# Designing a minibinder for a nuclear transport factor 2 family protein

The binder covers a surface where a helix, several strands and neighbouring loops meet on a nuclear transport factor 2 family protein from Pseudomonadota. This patch mixes aromatic and aliphatic side chains with charged ones. The binder has 64 residues, forming two helices and a trailing loop.

Target sequence: MDEFNMFAERYVAAWNETDAEARRAAIAALWTQDGAQLNKTLEAHGHQAIETRIVNSHNKWVRDAGYLFRSARNADGHHNTVKFSWEMVRPDDGTVVSVGVDFLLLDEEGRILADYQFIEPSRPART

Starting binder: MSKSRKERLEEIYSILTRITRRLRELLAEARENGDKEAAEILSETTALLEEIIIENFGNDDYFQ

Structure prediction before any mutation:
Amino acid sequence: MDEFNMFAERYVAAWNETDAEARRAAIAALWTQDGAQLNKTLEAHGHQAIETRIVNSHNKWVRDAGYLFRSARNADGHHNTVKFSWEMVRPDDGTVVSVGVDFLLLDEEGRILADYQFIEPSRPART
Amino acid sequence: MSKSRKERLEEIYSILTRITRRLRELLAEARENGDKEAAEILSETTALLEEIIIENFGNDDYFQ
Repeated sequence: MDEFNMFAERYVAAWNETDAEARRAAIAALWTQDGAQLNKTLEAHGHQAIETRIVNSHNKWVRDAGYLFRSARNADGHHNTVKFSWEMVRPDDGTVVSVGVDFLLLDEEGRILADYQFIEPSRPART
Repeated sequence: MSKSRKERLEEIYSILTRITRRLRELLAEARENGDKEAAEILSETTALLEEIIIENFGNDDYFQ
């Protein structure tokens, strides 16, 4: 498994993590102190806000709805960036229920300065 | 006693996810038992509920 896909798997593991101390440690290892996690409706700046964001998403989709996140194993990168797709799946049969893309801007030490997350719509728009 | 918009949305989400999780259990049972008619109904129903859940709750923080 290449370096980019290993990073994407570490990233996704934080969203599946049930242990609060392990999750906090994963966030500190992944993001810079002032790093950001951003999507169309939310922004989180700094480790505390990012932790709250990840906990809320984990509780909603993993704990309560019973899904898991996984890397699509298509990570690529250059110039201190990483781009990868993720899937939200039913754990029992692997059915893909939601997909998205994260674009990561990294510092020189490989920690996330900014994470731009794009979540695919569940179905086409109608008129 | 009135409910806030956030409380109403949280209740809807809770009901939908509980129903959907139960339907997924029944689907797994139907497939294991070879009950093709039940599996077809459950597969279609589960997929529709999942689309509704994701469309209406998938961009996070509808509970603001």

All structures and binding changes here come from computer predictions, with none measured at the bench.

At the start, the binder's first helix lies along target K60 to Y67, its second helix touches target W61, Y67, R90 and V97, and its trailing loop reaches target L42 and R53. Each candidate is made from, and compared with, the best design so far, called the working design. Swaps always refer to the binder.

## Candidate 1

Q: What does S43E, in the second helix, do?

A: It is predicted to strengthen binding. The serine has no steady contact, whereas glutamate forms a salt bridge with target R90. The bridge probably outweighs the cost of approaching the like charge of target D93. The backbone of binder N59 also gains a hydrogen bond to target K60. S43E joins the working design.

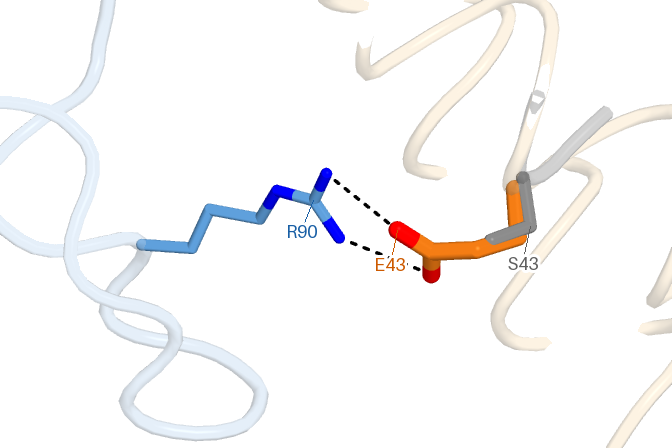
S43E beside target R90, with the old side chain gray, the new one orange and target residues blue. These views use one predicted model apiece and draw its polar contacts as dashes; some don't hold up in repeat predictions, and the text doesn't count them.

## Candidate 2

Q: How do T17L in the first helix, L48I and E55D in the second, and G58V in the loop fare together?

A: Predicted affinity decreases sharply, so they are dropped. L17 adds packing on target D64, V58 settles against target W61 and I119, and D55 keeps a hydrogen bond to target S122, while I48 makes no steady contact. However, binder R21 and R24 lose hydrogen bonds to the backbone of target R63 and G66. The larger leucine may displace the first helix, though no swap is isolated.

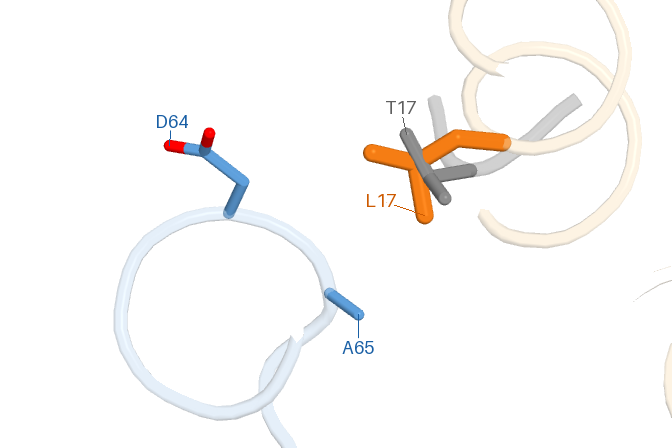
T17L with target D64 and A65.

## Candidate 3

Q: What happens with T17V alone?

A: Predicted binding is essentially unchanged. Valine has nearly the shape of threonine and rests on target A65 in the same way, suggesting that the hydroxyl matters little. The working design keeps T17.

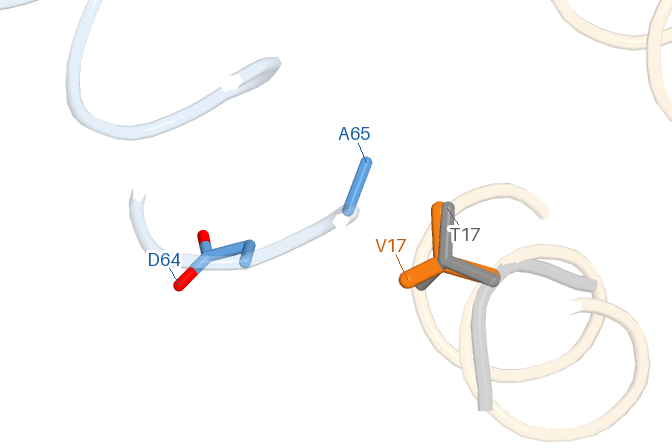
T17V with target D64 and A65.

## Candidate 4

Q: What follows from F57M and G58F, where the second helix meets the loop?

A: The pair is predicted to weaken binding and is set aside. Glycine only grazes the target, while F58 packs against target W61, W86 and I119. Yet position 57 loses its backbone hydrogen bond to target K60, as does binder N59, and binder D60 loses its salt bridge with target R53. Either swap could be shifting the loop.

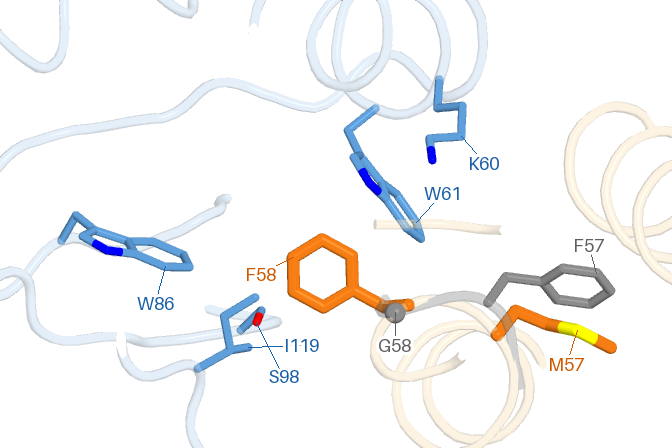
F57M and G58F with target K60, W61, W86, S98 and I119.

## Candidate 5

Q: What is the effect of R24F, E43W, T46N and Y62Q, spread over both helices and the loop?

A: They are predicted to impair binding severely, and no reliable bound arrangement emerges. Phenylalanine cannot supply the hydrogen bonds from R24 to the backbone of target A65 and G66, nor tryptophan the bridge from E43 to target R90. These losses are likelier causes than changes to the lightly touching T46 and Y62. None is kept.

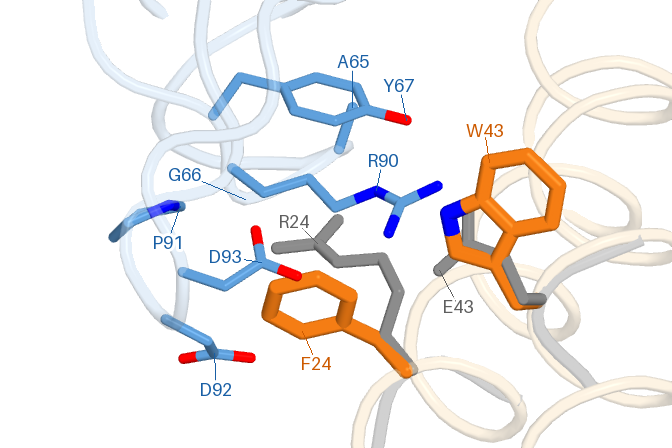
R24F and E43W, overlaid on the earlier design's pose, with target A65 to Y67 and R90 to D93.

## Candidate 6

Q: How does E43L compare with the working design?

A: Predicted affinity falls steeply. Leucine only brushes target R90 and cannot form the salt bridge. Binder R24 also loses its hydrogen bond to target G66, and binder E50 its packing on target V97. This single swap suggests that the charge at 43 helps seat both helices, and E43 stays.

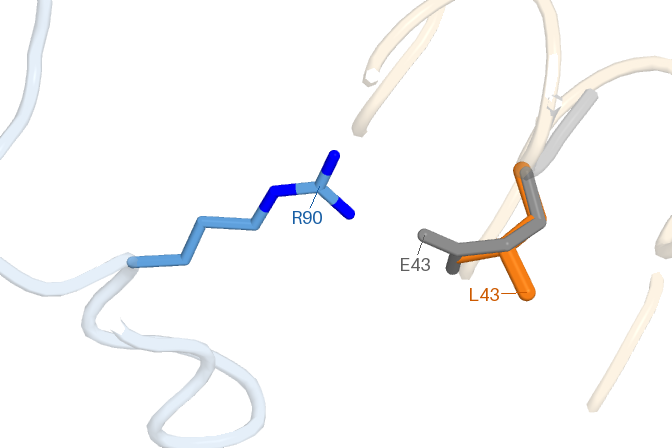
E43L beside target R90.

## Candidate 7

Q: What does A28S, in the first helix, do?

A: It leaves predicted binding about level. Alanine has no steady contact and serine merely skims target D92, so this position seems peripheral. A28 remains.

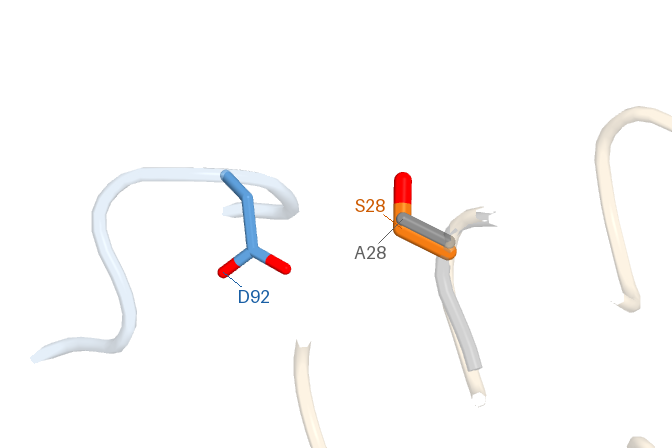
A28S beside target D92.

## Candidate 8

Q: What comes of pairing E43H with the loop swap D60P?

A: Binding is predicted to weaken greatly, and both are discarded. Histidine, usually uncharged, gives up the bridge to target R90. Proline packs on target L42 but forfeits the aspartate's bridge to target R53, and binder N59 loses its backbone hydrogen bond to target K60. Both swaps remove an acid facing an arginine, so both may contribute.

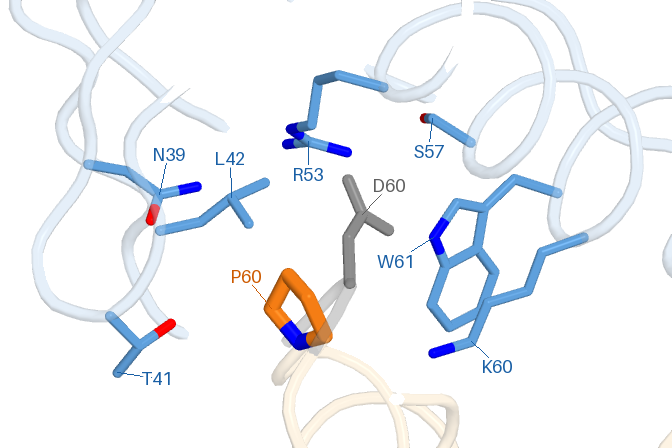
D60P among target residues including L42, R53, K60 and W61.

## Candidate 9

Q: How do R5E in the first helix and T46V in the second fare?

A: Predicted affinity increases, and both enter the working design. The contacts do not explain why. Position 5 has no steady contact either way, and position 46 still just grazes target R90. Binder E51 trades a salt bridge with target R123 for packing on target P124.

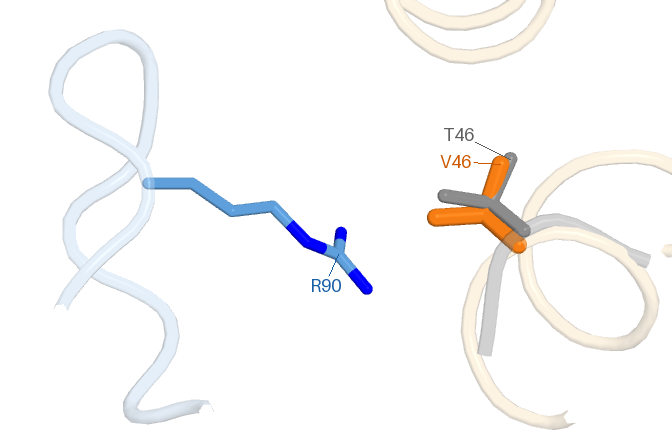
T46V beside target R90.

## Candidate 10

Q: What happens when Y13Q and R24M, in the first helix, accompany E50D and Q64N?

A: The set is predicted to impair binding heavily, leaving the binder without a dependable placement. Y13 normally packs on target K60 and W61, R24 hydrogen-bonds to the backbone of target A65 and G66, E50 engages target Y67 and R90, and Q64 rests on target L42. With so much altered, no one swap can be blamed, and all are dropped.

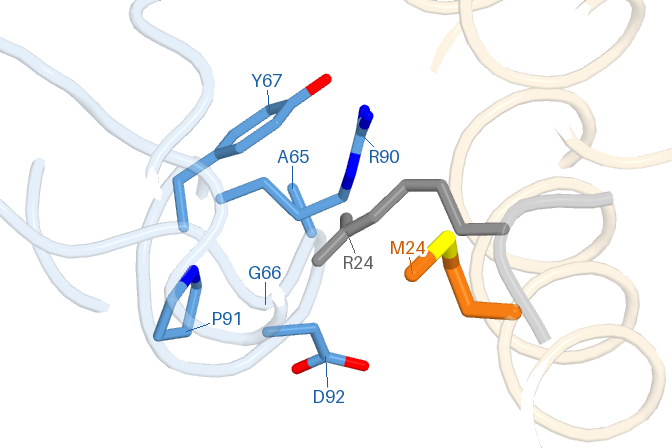
R24M with target A65, G66, Y67, R90, P91 and D92.

## Candidate 11

Q: What do T20M in the first helix, E50L and E51Q in the second, and D60E do?

A: Predicted affinity decreases greatly, and the docking becomes uncertain. Leucine cannot reproduce the hydrogen bond from E50 to target Y67 or its bridge to target R90, making it a plausible cause. But M20 also adds bulk near target Y67, Q51 removes a charge near target R123, and E60 lengthens the partner of target R53. The working design stands.

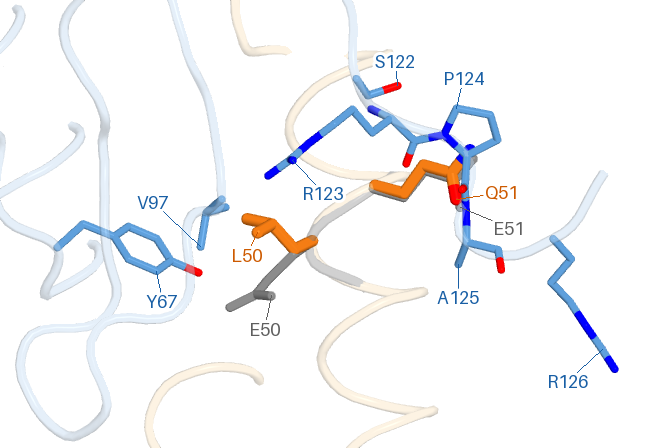
E50L and E51Q, overlaid on the earlier design's pose, with target Y67, V97 and S122 to R126.

## Candidate 12

Q: What is the result of L27Y, in the first helix, with E43Q, G58A and D60E?

A: They are predicted to weaken binding markedly and are not kept. Y27 and A58 make only glancing contacts. E60 retains the bridge to target R53 but loses the aspartate's bonds to target K60 and W61. Q43, shaped like glutamate but neutral, loses steady contact altogether, which fits the idea that target R90 favors a charge here.

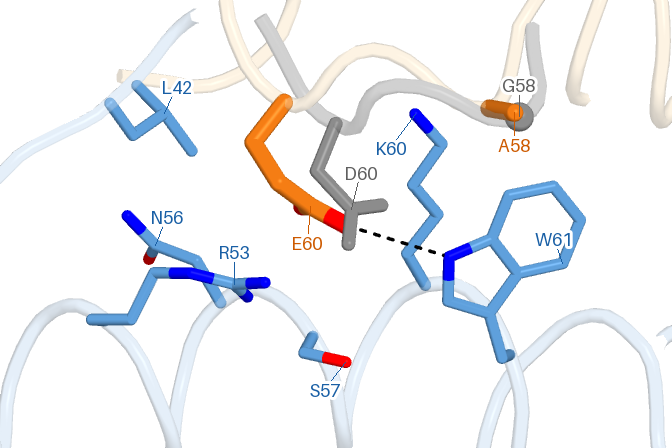
D60E and G58A with target L42, R53, N56, S57, K60 and W61.

## Candidate 13

Q: How does the binder respond to R31I, late in the first helix, with A47L, E50L and D60A?

A: Predicted affinity drops a long way, and no trustworthy complex results. Nonpolar side chains replace the partners in salt bridges from binder R31 to target D93, binder E50 to target R90, and binder D60 to target R53 and K60. L47 also adds bulk near target R90. The combined loss of charge pairing is a likely cause, and the set is discarded.

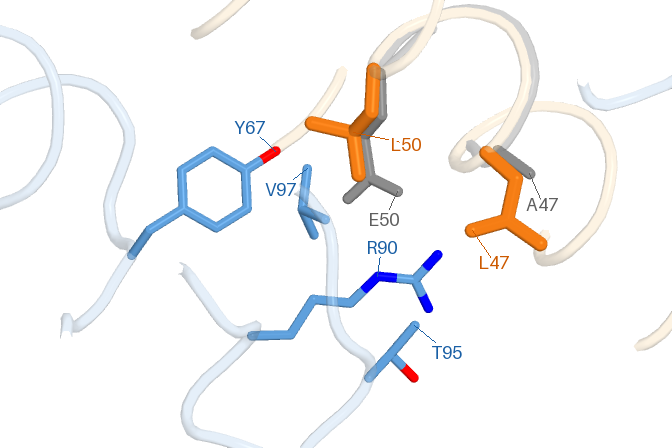
E50L and A47L, overlaid on the earlier design's pose, with target Y67, R90, T95 and V97.

## Candidate 14

Q: What do E43H and A47D, a helical turn apart, do together?

A: They are predicted to impair binding substantially, so neither is kept. H43 loses the bridge to target R90, while D47 forms a new one where alanine hardly touches. Binder R24 also stops packing on target Y67. An acid at 47 apparently cannot stand in for E43, at least alongside histidine.

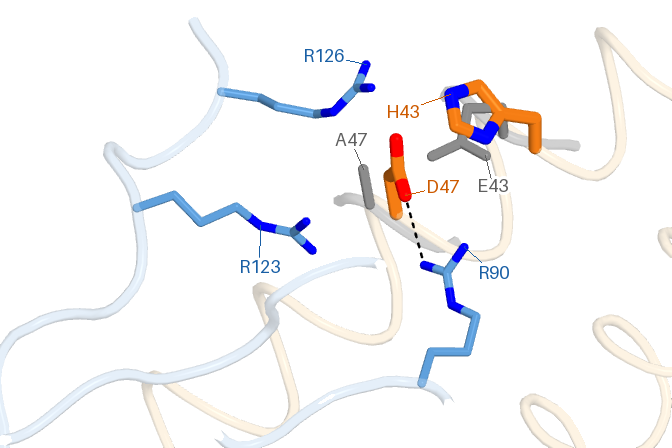
A47D and E43H with target R90, R123 and R126.

## Candidate 15

Q: What follows from combining T17V, A47S, E55I and G58M?

A: This combination is predicted to improve binding, and all four swaps are carried forward. V17 still rests on target A65, S47 still grazes target R90, and I55 gives up a hydrogen bond to target S122. M58 packs against target W61, M88 and I119, and binder F57 gains packing on target W61.

Flexible methionine may fit this hydrophobic patch better than the valine, phenylalanine or alanine tried earlier. Each comes with other swaps, however, so that remains an inference.

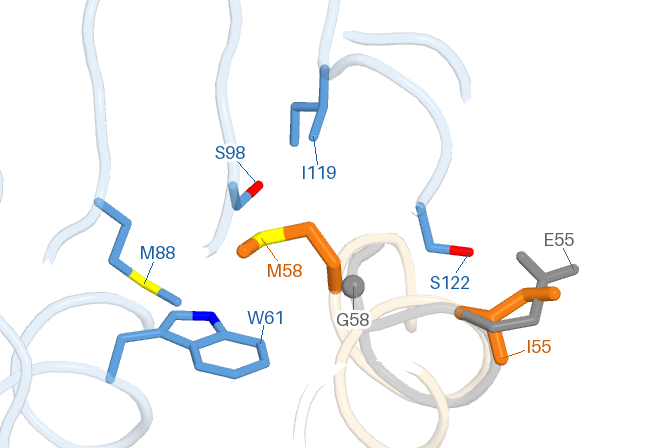
G58M and E55I with target W61, M88, S98, I119 and S122.

## Candidate 16

Q: What does N59S, in the loop, do?

A: Predicted affinity holds steady. Asparagine packs on target I119, whereas serine only brushes target T41, suggesting that the lost packing is dispensable. The working design retains N59.

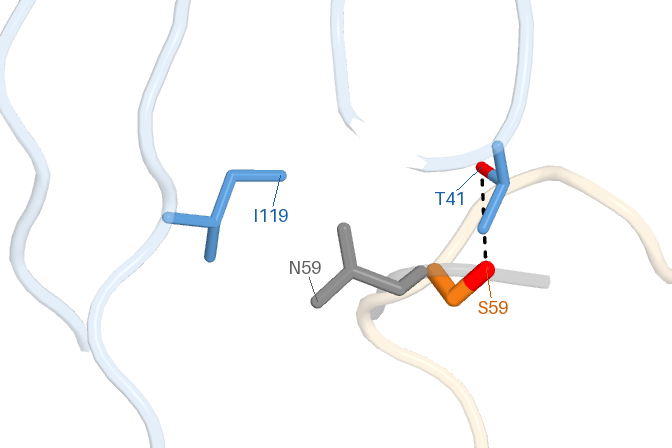
N59S with target T41 and I119.

## Candidate 17

Q: What if N59S is joined by Q64N at the binder's C-terminus?

A: Predicted binding is again about the same. S59 skims target I119 and P121, while N64 leaves target L42 and lightly touches target K60. The loop seems to tolerate these shorter polar side chains, but neither is adopted.

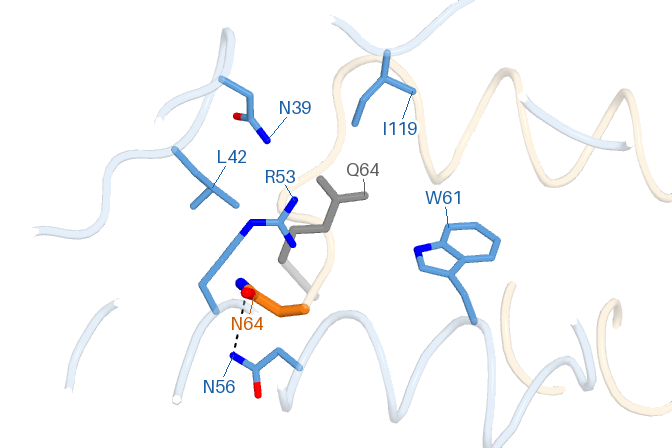
Q64N with target N39, L42, R53, N56, W61 and I119.

## Candidate 18

Q: How does Q64N fare alone?

A: It makes no clear difference to predicted affinity. The packing on target L42 gives way to a faint contact with target N56, as might be expected of a mobile chain end. Q64 stays.

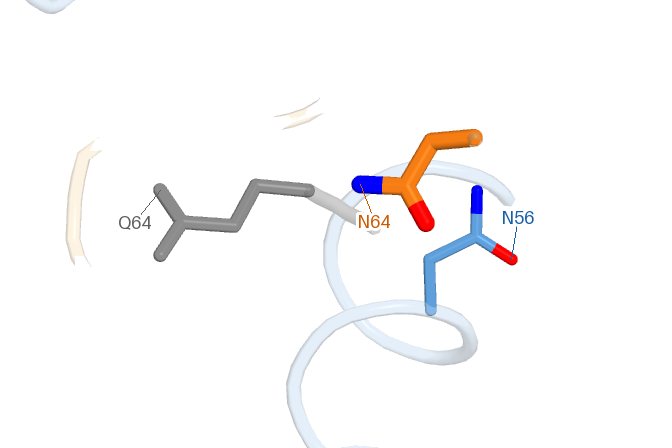
Q64N beside target N56, with the old binder overlaid on the new pose.

## Candidate 19

Q: What does E50D do by itself?

A: It is predicted to weaken binding, so E50 is retained. Aspartate keeps the hydrogen bond to target Y67, the packing on target Y67 and V97, and the bridge to target R90. Elsewhere, binder V46 gains packing on target R90 while binder R24 loses it on target Y67. The shorter acid may preserve its contacts only by shifting its neighbours.

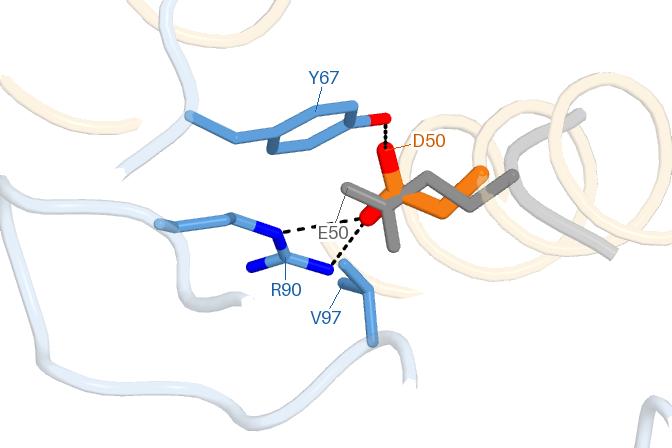
E50D with target Y67, R90 and V97.

## What the target wants from a binder

The best design overall is candidate 15, which carries R5E, T17V, S43E, T46V, A47S, E55I and G58M. Its interface is modelled with confidence, and its predicted binding is far stronger than that of the starting binder.

Final binder: MSKSEKERLEEIYSILVRITRRLRELLAEARENGDKEAAEILEETVSLLEEIIIINFMNDDYFQ

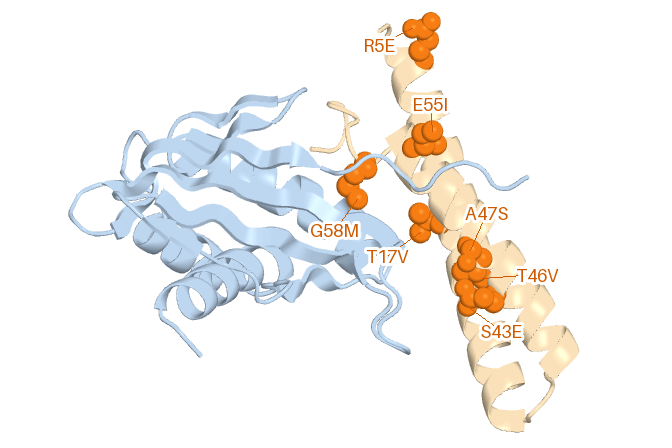
The final complex, with the target pale blue, the binder pale orange and side chains that differ from the start as orange spheres.

The predictions favor glutamates at binder positions 43 and 50, both paired with target R90. Single swaps support each: E43 outperforms serine and leucine, and E50 outperforms aspartate.

They also favor hydrophobic packing around target W61, supplied by binder Y13, I53, I54, F57 and M58. Along the first helix, the favored designs keep R21 and R24 bonded to the target backbone from R63 to G66, R31 paired with target D93, and a small threonine or valine at 17 against target A65. Apart from position 17, these preferences rest on modelled contacts and combined swaps. Binder positions 28, 59 and 64 tolerate the modest changes tried.

The predictions argue against neutralizing either key glutamate, moving the acid from 43 to 47, or shortening E50. They also suggest avoiding new hydrophobic contacts that come at the expense of the salt bridges and backbone hydrogen bonds holding the binder in place.